# Mutating a nanobody against purine nucleoside phosphorylase

The target is purine nucleoside phosphorylase from Candidatus Kryptonia.

Target sequence: MSSDFIYLIKPEIFEPYDELLAVLTTKKSVRQIDEGFNLGFTRNSEPEKVNKNREILLKQLGISKEQLAIPKQIHSSNVCVVDKPGVYENCDALVTDRRDVYLVVSVADCAPVYVYDSKKKAISLIHCGWRGAREKIVEKTIHLMIRDFGSDVYDLIVYVGPCASVCCYEVDKEFENFFDVKFLRFKGNGKFNFDLKGEIFSQLVRVGVNFKNISVSKHCTICSSDLFHSYRRDGESSGRMWALFGIKS

Starting nanobody, numbered sequentially along the chain: QVQLVETGGGLVQAGGSLRLSCAASGSISIAYSMGWFRQAPGKEREFVATINWIGGSTYYADSVKGRFTISRDNGKNMVYLQMHSLKPEDTAIYYCAAAGWITDTSPRPKTYWGQGTQVTVSS

The predicted pose of the binder on its target:
Amino acid sequence: MSSDFIYLIKPEIFEPYDELLAVLTTKKSVRQIDEGFNLGFTRNSEPEKVNKNREILLKQLGISKEQLAIPKQIHSSNVCVVDKPGVYENCDALVTDRRDVYLVVSVADCAPVYVYDSKKKAISLIHCGWRGAREKIVEKTIHLMIRDFGSDVYDLIVYVGPCASVCCYEVDKEFENFFDVKFLRFKGNGKFNFDLKGEIFSQLVRVGVNFKNISVSKHCTICSSDLFHSYRRDGESSGRMWALFGIKS
Amino acid sequence: QVQLVETGGGLVQAGGSLRLSCAASGSISIAYSMGWFRQAPGKEREFVATINWIGGSTYYADSVKGRFTISRDNGKNMVYLQMHSLKPEDTAIYYCAAAGWITDTSPRPKTYWGQGTQVTVSS
Repeated sequence: MSSDFIYLIKPEIFEPYDELLAVLTTKKSVRQIDEGFNLGFTRNSEPEKVNKNREILLKQLGISKEQLAIPKQIHSSNVCVVDKPGVYENCDALVTDRRDVYLVVSVADCAPVYVYDSKKKAISLIHCGWRGAREKIVEKTIHLMIRDFGSDVYDLIVYVGPCASVCCYEVDKEFENFFDVKFLRFKGNGKFNFDLKGEIFSQLVRVGVNFKNISVSKHCTICSSDLFHSYRRDGESSGRMWALFGIKS
Repeated sequence: QVQLVETGGGLVQAGGSLRLSCAASGSISIAYSMGWFRQAPGKEREFVATINWIGGSTYYADSVKGRFTISRDNGKNMVYLQMHSLKPEDTAIYYCAAAGWITDTSPRPKTYWGQGTQVTVSS
């Protein structure tokens, strides 16, 4: 039975806000056990072990599974408003103003994007891969917060978490049809490296988020194999990290 | 930086008890979990117990369950290891440790260690 510390990422931009729980899990523990800490039900995972790992994490964070809002992610641009814990079908972004409801997204290379409205006390947590980025899930989520929660874009504070990054995120030439060429680094042989973080940052600025309120992680999930699960790197044997975001009572 | 100072070590007979203390100071907010590790001569450092700063939950190595209790004093930045039913096999240097958050300014996993306190259990 593992009883190690699991290393967690805390977004520094949220440090002034004691009411927020904002974390991203890693696969690494203090004693550095073999397969890493996995929170996803994948083809190669053992469901009992995943459930145990989830219990360990939640106990470590001081929250219960009955407080979680968990999306069934489909790499879409669908945004769900959350008023209670539970499972949210066909959603890749969750938005709430309820306290003690902890939003979850599962990632292995896709960007977890955390958005906090410090005035309206509303949060969103976004699962953003290239498909969601192409369909503007970040912009759609922010527009929903403005429309349905009364958010002022000037009040938003954003963290773009670790994800597949331009140093390693190889894609095919067809990405020229999907994204501005400034987010594509030529690699040769019909290949580019894709700047997912850059695309997400650009969308945030385009909708009016103050660039001083945006923090972008420097971590690449592909490069740092000892810290992160990566589907691009490890394929079917990859586990998953959880991003968690909530406002405490 | 987090600074950790252990006290309470010493010589004790088998079956006896000791209480170790760990005082934490410095930028304590950069750590979220604290615990105890130990290292016997010629062996690798091994996990003993942890307590999470946020949730207060505890975990123990199998070799110490039921005999050791980890606790903290809210407001004093102290972590304790109460040891009962000590065995010669518990003889080691005991280290207080704190797990640091991974952040943009501290982007690598970091464990903060105390200098250690000797526990010797005689037959």

Every structure here is predicted, and every verdict on binding is computed from those structures rather than measured.

## Ser33 to Ala, Ile102 to Leu, Pro107 to Phe

This candidate is predicted to bind far worse than the starting design, which remains the current lead. In that design, CDR1's Ser33 rests against target Phe5. In CDR3, Ile102 makes backbone hydrogen bonds with target Leu8 and Lys10, and Pro107's backbone bonds to target His219. The candidate has no reliable pose, so the damage cannot be traced to one mutation.

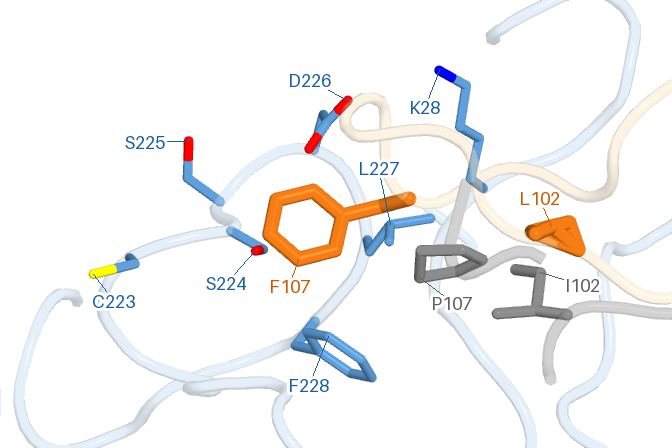
Ile102 to Leu and Pro107 to Phe are overlaid near target Leu227 and Phe228, with old side chains gray, new ones orange and target residues blue. Throughout, dashed lines are the polar contacts of just the one model drawn; some don't hold up in repeat predictions, and the text doesn't count them.

## Tyr32 to Asn, Ser33 to Ala, Asp104 to Thr

Computed binding goes down. CDR1's Tyr32 normally lies against target Leu8 and hydrogen-bonds to the backbone of target Ile6, and Asn offers much less surface and reach. Replacing CDR3's Asp104 removes a negative charge near target Glu12, but also alters a hydrogen-bond partner of target Ser215. With placement uncertain, these effects cannot be weighed.

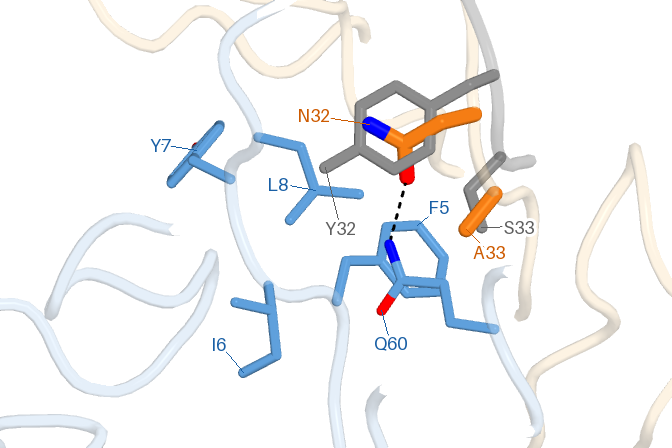
Tyr32 to Asn and Ser33 to Ala appear beside target Phe5, Ile6 and Leu8.

## Tyr32 to Asn, Asn52 to Asp, Ser57 to Thr, Lys110 to Pro

Predicted affinity is much lower, and no convincing complex emerges. Besides losing the Tyr32 ring, the candidate disturbs CDR2, where Asn52 touches target Gln60 and Ser57 bonds to the backbone of target Lys59. Lys110 hardly reaches the target, though proline there could constrain CDR3.

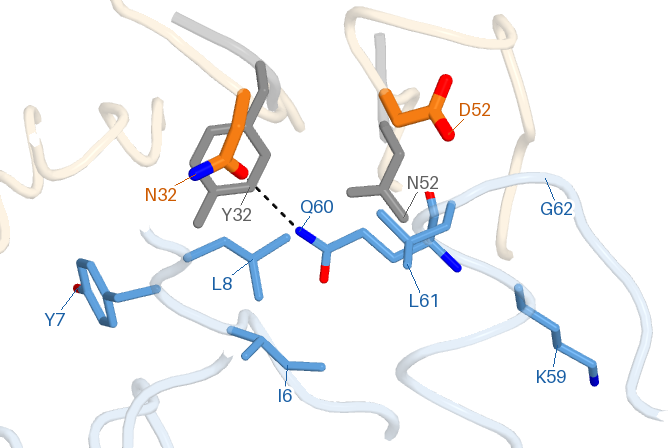
Tyr32 to Asn and Asn52 to Asp are shown with target Leu8, Lys59 and Gln60.

## Ser29 to Asp, Ala98 to Val, Trp101 to Val, Ile102 to Leu

These mutations are predicted to bind far worse together, with no dependable pose. Ser29 and Ala98 only graze the target, whereas CDR3's Trp101 covers target Leu8, Lys10 and Val23. Valine may be too small for that surface, although it is not tested alone.

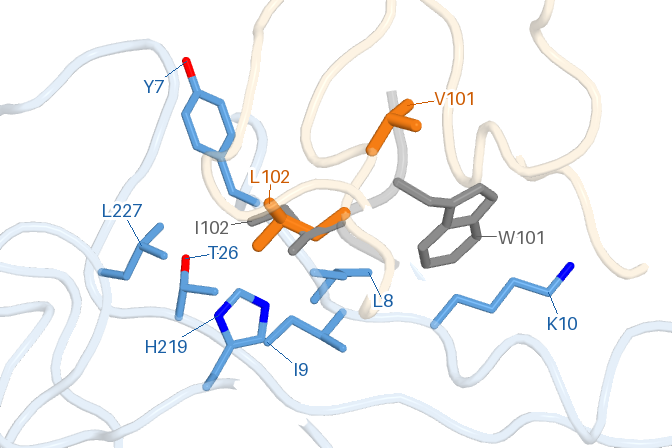
Ile102 to Leu and Trp101 to Val are drawn against target Leu8, Ile9 and Lys10.

## Ile54 to Phe, Gly100 to Arg, Trp101 to Phe

Predicted affinity is higher, and this candidate becomes the current lead. The pose shifts. In CDR2, Ile54 touched target Leu61, while Phe54 reaches target Leu20, Leu21 and Lys248, whose leucines and long lysine chain plausibly suit a nonpolar ring. Phe101 keeps contact with target Leu8 and Lys10, and Arg100, like the glycine, only brushes target Tyr7.

Nanobody Trp53 now meets target Lys10 and Leu21, and Asn52 bonds to the backbone of target Leu61, while Tyr32 loses its contacts. The gain belongs to the whole rearrangement.

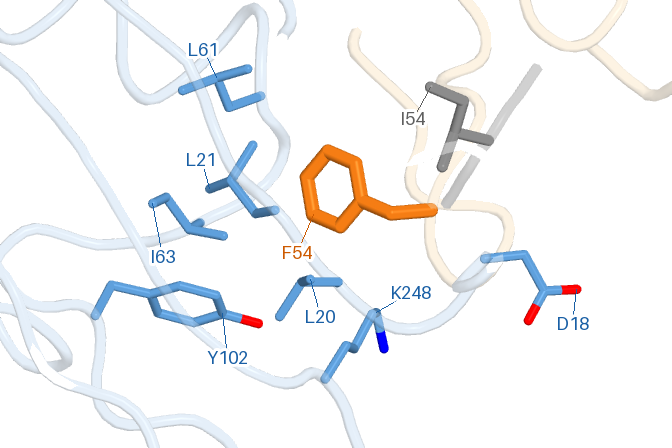
Ile54 to Phe is overlaid among target Leu20, Leu21, Leu61 and Lys248.

## Asn52 to Ser, Ile102 to Leu, Lys110 to Arg

Computed binding goes up, and all three mutations carry forward. Ser52 preserves Asn's hydrogen bonds to the backbone of target Gln60 and Leu61. Leu102 keeps its backbone bonds and extends its packing from target Ile9 to Leu8 and Leu227, so branching farther from the backbone may fit this pose. Arg110 stays peripheral.

Elsewhere, nanobody Ser33 gains a hydrogen bond to target Gln60, and Thr103 loses one to target Glu12. Leu102 has also appeared in two unsuccessful candidates, so its surroundings may matter.

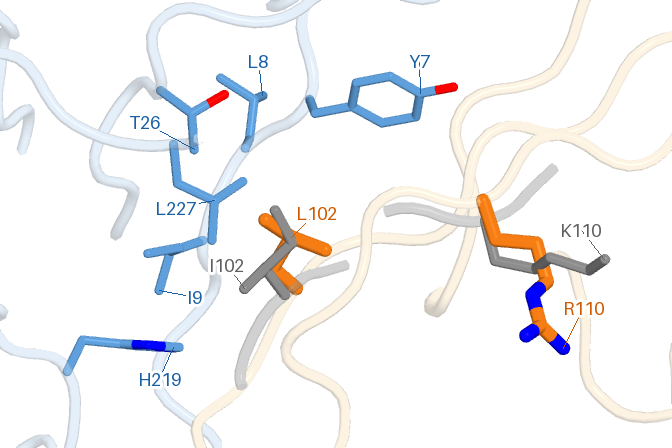
Ile102 to Leu and Lys110 to Arg appear with target Tyr7, Ile9 and Leu227.

## Phe54 to Tyr, Leu102 to Ser, Asp104 to Gly, Pro109 to Phe

The candidate is predicted to bind far worse and cannot be placed reliably. Tyr54 brings a hydroxyl to a site lined partly by target Leu21 and Ile63, and Ser102 gives up leucine's nonpolar bulk. Gly104 lacks the side chain that bonded to target Ser217, while Phe109 replaces a proline nestled against target Tyr7, Lys28 and Leu227. Any of these could contribute.

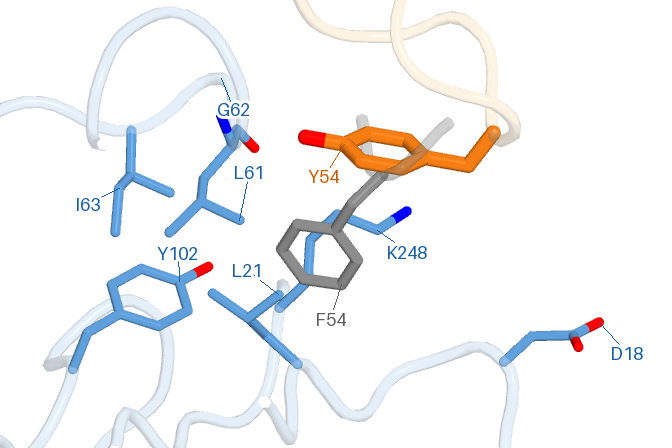
Phe54 to Tyr is overlaid beside target Leu21, Ile63 and Tyr102.

## Ser33 to Ala, Thr105 to Ser, Pro107 to Phe

Computed binding drops sharply. Phe107 spreads across target Ile9, His219, Leu227 and Phe228, where proline made little contact, and Ser105 retains the hydrogen bond to target Glu12. However, Ala33 cannot make serine's bond to target Gln60 and pulls away from target Phe5. Nanobody Ile30 also loses its backbone bond to target Lys10, and Trp53 loses packing. These losses may outweigh the new CDR3 contacts.

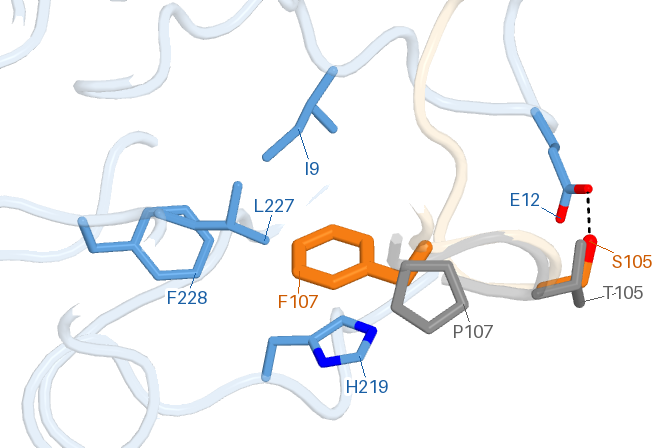
Pro107 to Phe and Thr105 to Ser are shown with target Glu12, His219 and Phe228.

## Phe54 to Ser, Tyr59 to Thr, Leu102 to Arg

Predicted affinity is far below the current lead's, with no trustworthy pose. CDR2 loses both the Phe54 ring and the Tyr59 ring that lay against target Ser3 and Lys59. Arg102 puts a charge where leucine met nonpolar side chains. Lost hydrophobic packing is a plausible common cause.

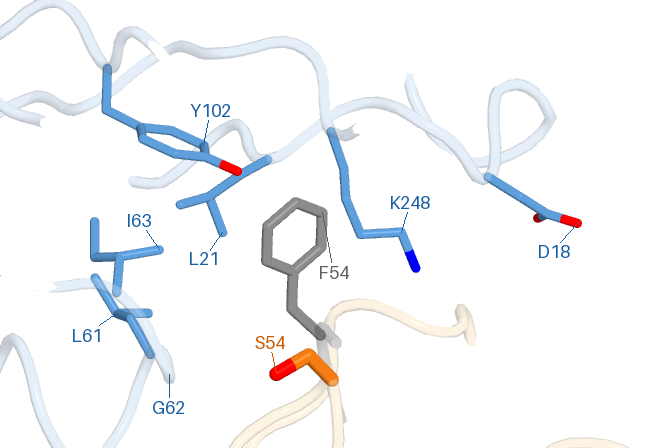
Phe54 to Ser is drawn near target Leu21, Ile63 and Lys248.

## Ser33 to Tyr, Phe54 to Ile, Leu102 to Ile, Pro107 to Tyr

This combination is predicted to bind much worse, and its placement is unresolved. Restoring both isoleucines removes residues that packed broadly in the current lead. Tyr33 may crowd the space by target Phe5 and Gln60, while Tyr107's effect cannot be separated from the rest.

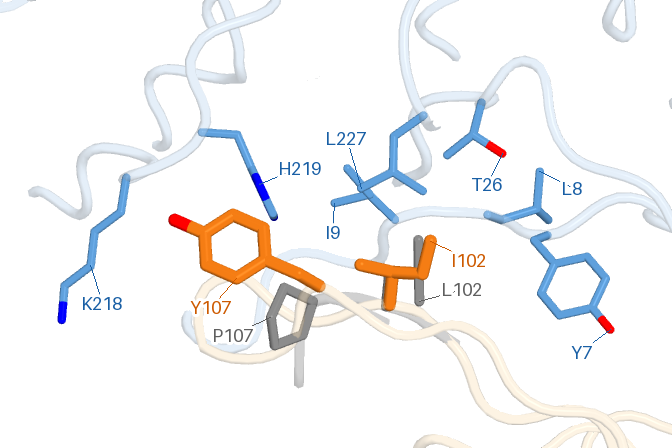
Leu102 to Ile and Pro107 to Tyr appear beside target Ile9, His219 and Leu227.

## Thr105 to Ser

On its own, this CDR3 mutation lowers predicted affinity. Both residues hydrogen-bond to target Glu12 and they differ only by a methyl group, so the contacts do not explain the decline.

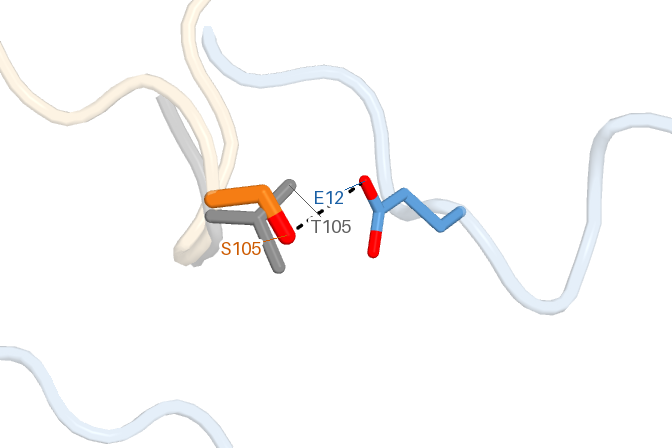
Thr105 to Ser is shown next to target Glu12.

## Gly55 to Thr

Computed binding goes down steeply, and no pose is dependable. CDR2's Gly55 only skims target Lys248, so lost contact is an unlikely cause. Glycine allows backbone shapes that threonine resists, and the loop may struggle to adjust in this particular sequence.

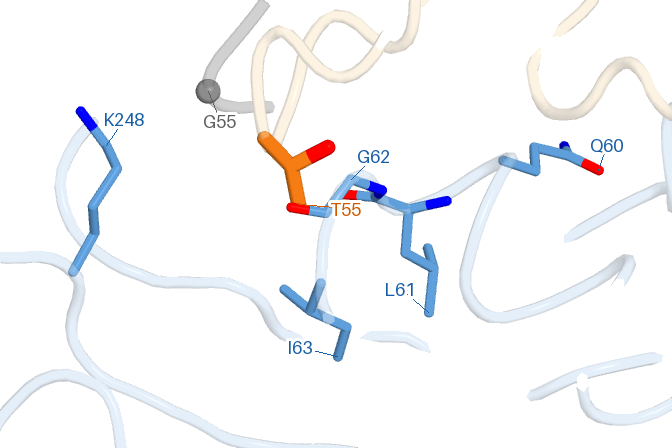
Gly55 to Thr is overlaid near target Gly62 and Lys248.

## Gly55 to Thr, Ala99 to Val, Thr105 to Ser, Pro107 to Phe

This candidate is predicted to bind better and takes over as the current lead. Thr55 now touches target Gly62 and hydrogen-bonds to its backbone. In CDR3, Val99 adds target Val30 to alanine's contacts with target Phe5 and Tyr7. Phe107 again covers the largely nonpolar patch around target Phe228, this time with nanobody Ser33 intact. Ser105 and Thr103 both bond to target Glu12, although Ile30 loses its bond to target Lys10.

Thr55 and Ser105 each lowered computed binding alone, so their effects seem to depend on context. Val99 is the only mutation not seen before, but nothing isolates its contribution.

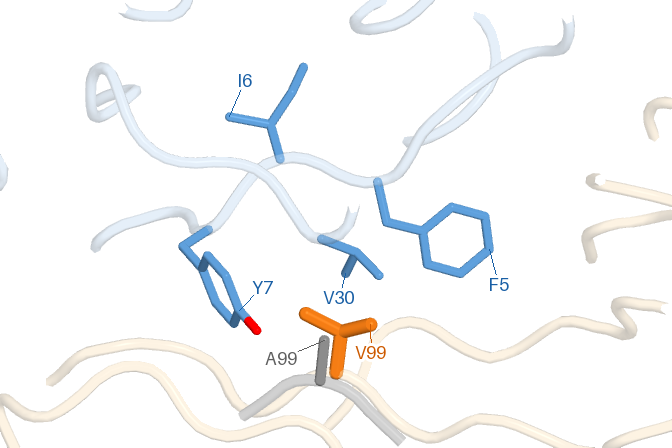
Ala99 to Val is drawn among target Phe5, Tyr7 and Val30.

## Ser33 to Lys, Phe54 to Leu, Thr55 to Asn, Phe101 to Ile

Predicted affinity falls a long way, and the complex is poorly defined. Lys33 puts a long, charged chain where a small serine bonded to target Gln60, and Asn55 alters the residue holding target Gly62. Leu54 and Ile101 remain hydrophobic but lack flat rings, hinting that shape matters too.

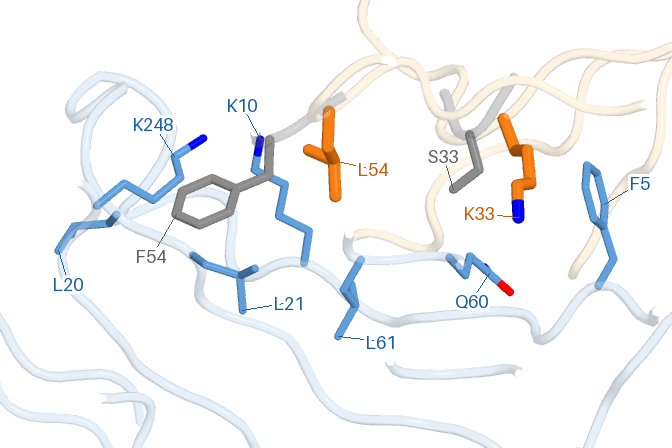
Phe54 to Leu and Ser33 to Lys appear with target Phe5, Leu21 and Gln60.

## Ile30 to Ser

Computed binding goes up, and the mutation is kept. CDR1's Ile30 had no consistent target contact, whereas Ser30 restores the hydrogen bond to target Lys10. That bond uses the nanobody's backbone, so the smaller side chain probably helps by letting the loop settle. Framework Phe37 also gains contact with target Arg31.

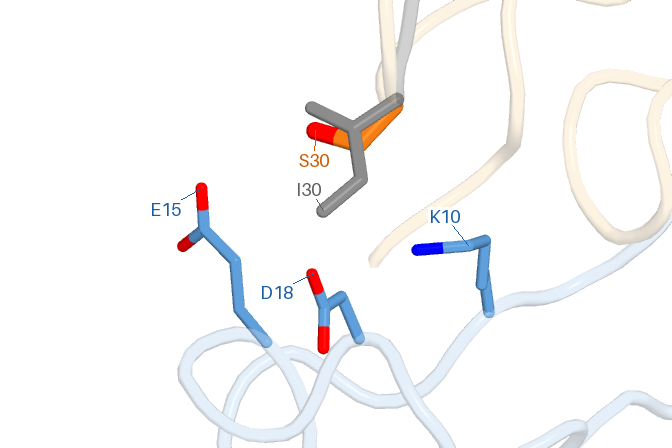
Ile30 to Ser is shown near target Lys10, Glu15 and Asp18.

## What this target wants from a binder

The Ile30 to Ser candidate is the best overall, with a confidently modelled interface and far higher predicted affinity than the start.

Final sequence: QVQLVETGGGLVQAGGSLRLSCAASGSISSAYSMGWFRQAPGKEREFVATISWFTGSTYYADSVKGRFTISRDNGKNMVYLQMHSLKPEDTAIYYCAAVRFLTDSSFRPRTYWGQGTQVTVSS

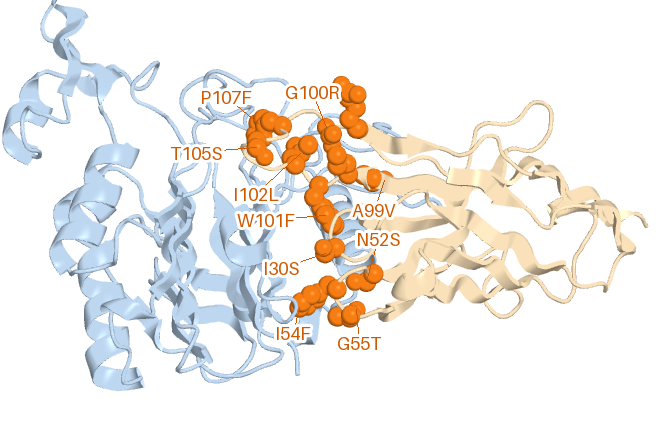
The final complex shows the target in pale blue, the nanobody in pale orange and side chains that differ from the start as orange spheres.

The predictions favor a nanobody that grips the target's N-terminal stretch with CDR3. Val99 covers target Phe5 and Tyr7, Phe101 covers target Leu8 and Lys10, and Leu102 combines backbone hydrogen bonds with nonpolar packing. Phe107 and Pro109 extend that packing around target Leu227, while hydroxyl side chains at nanobody positions 103 and 105 engage target Glu12.

In CDR2, they favor aromatic Trp53 and Phe54 around target Leu21, with small polar residues at 52 and 55 bonding to the backbone of target Leu61 and Gly62. In CDR1, they favor serine at 30 and 33.

The predictions argue against replacing Ser33 or Phe54, removing the ring at 101, or putting a polar or charged side chain at 102, though each warning comes from combined mutations. Thr55 and Ser105 are favored only alongside Val99 and Phe107, and should not be assumed to help alone.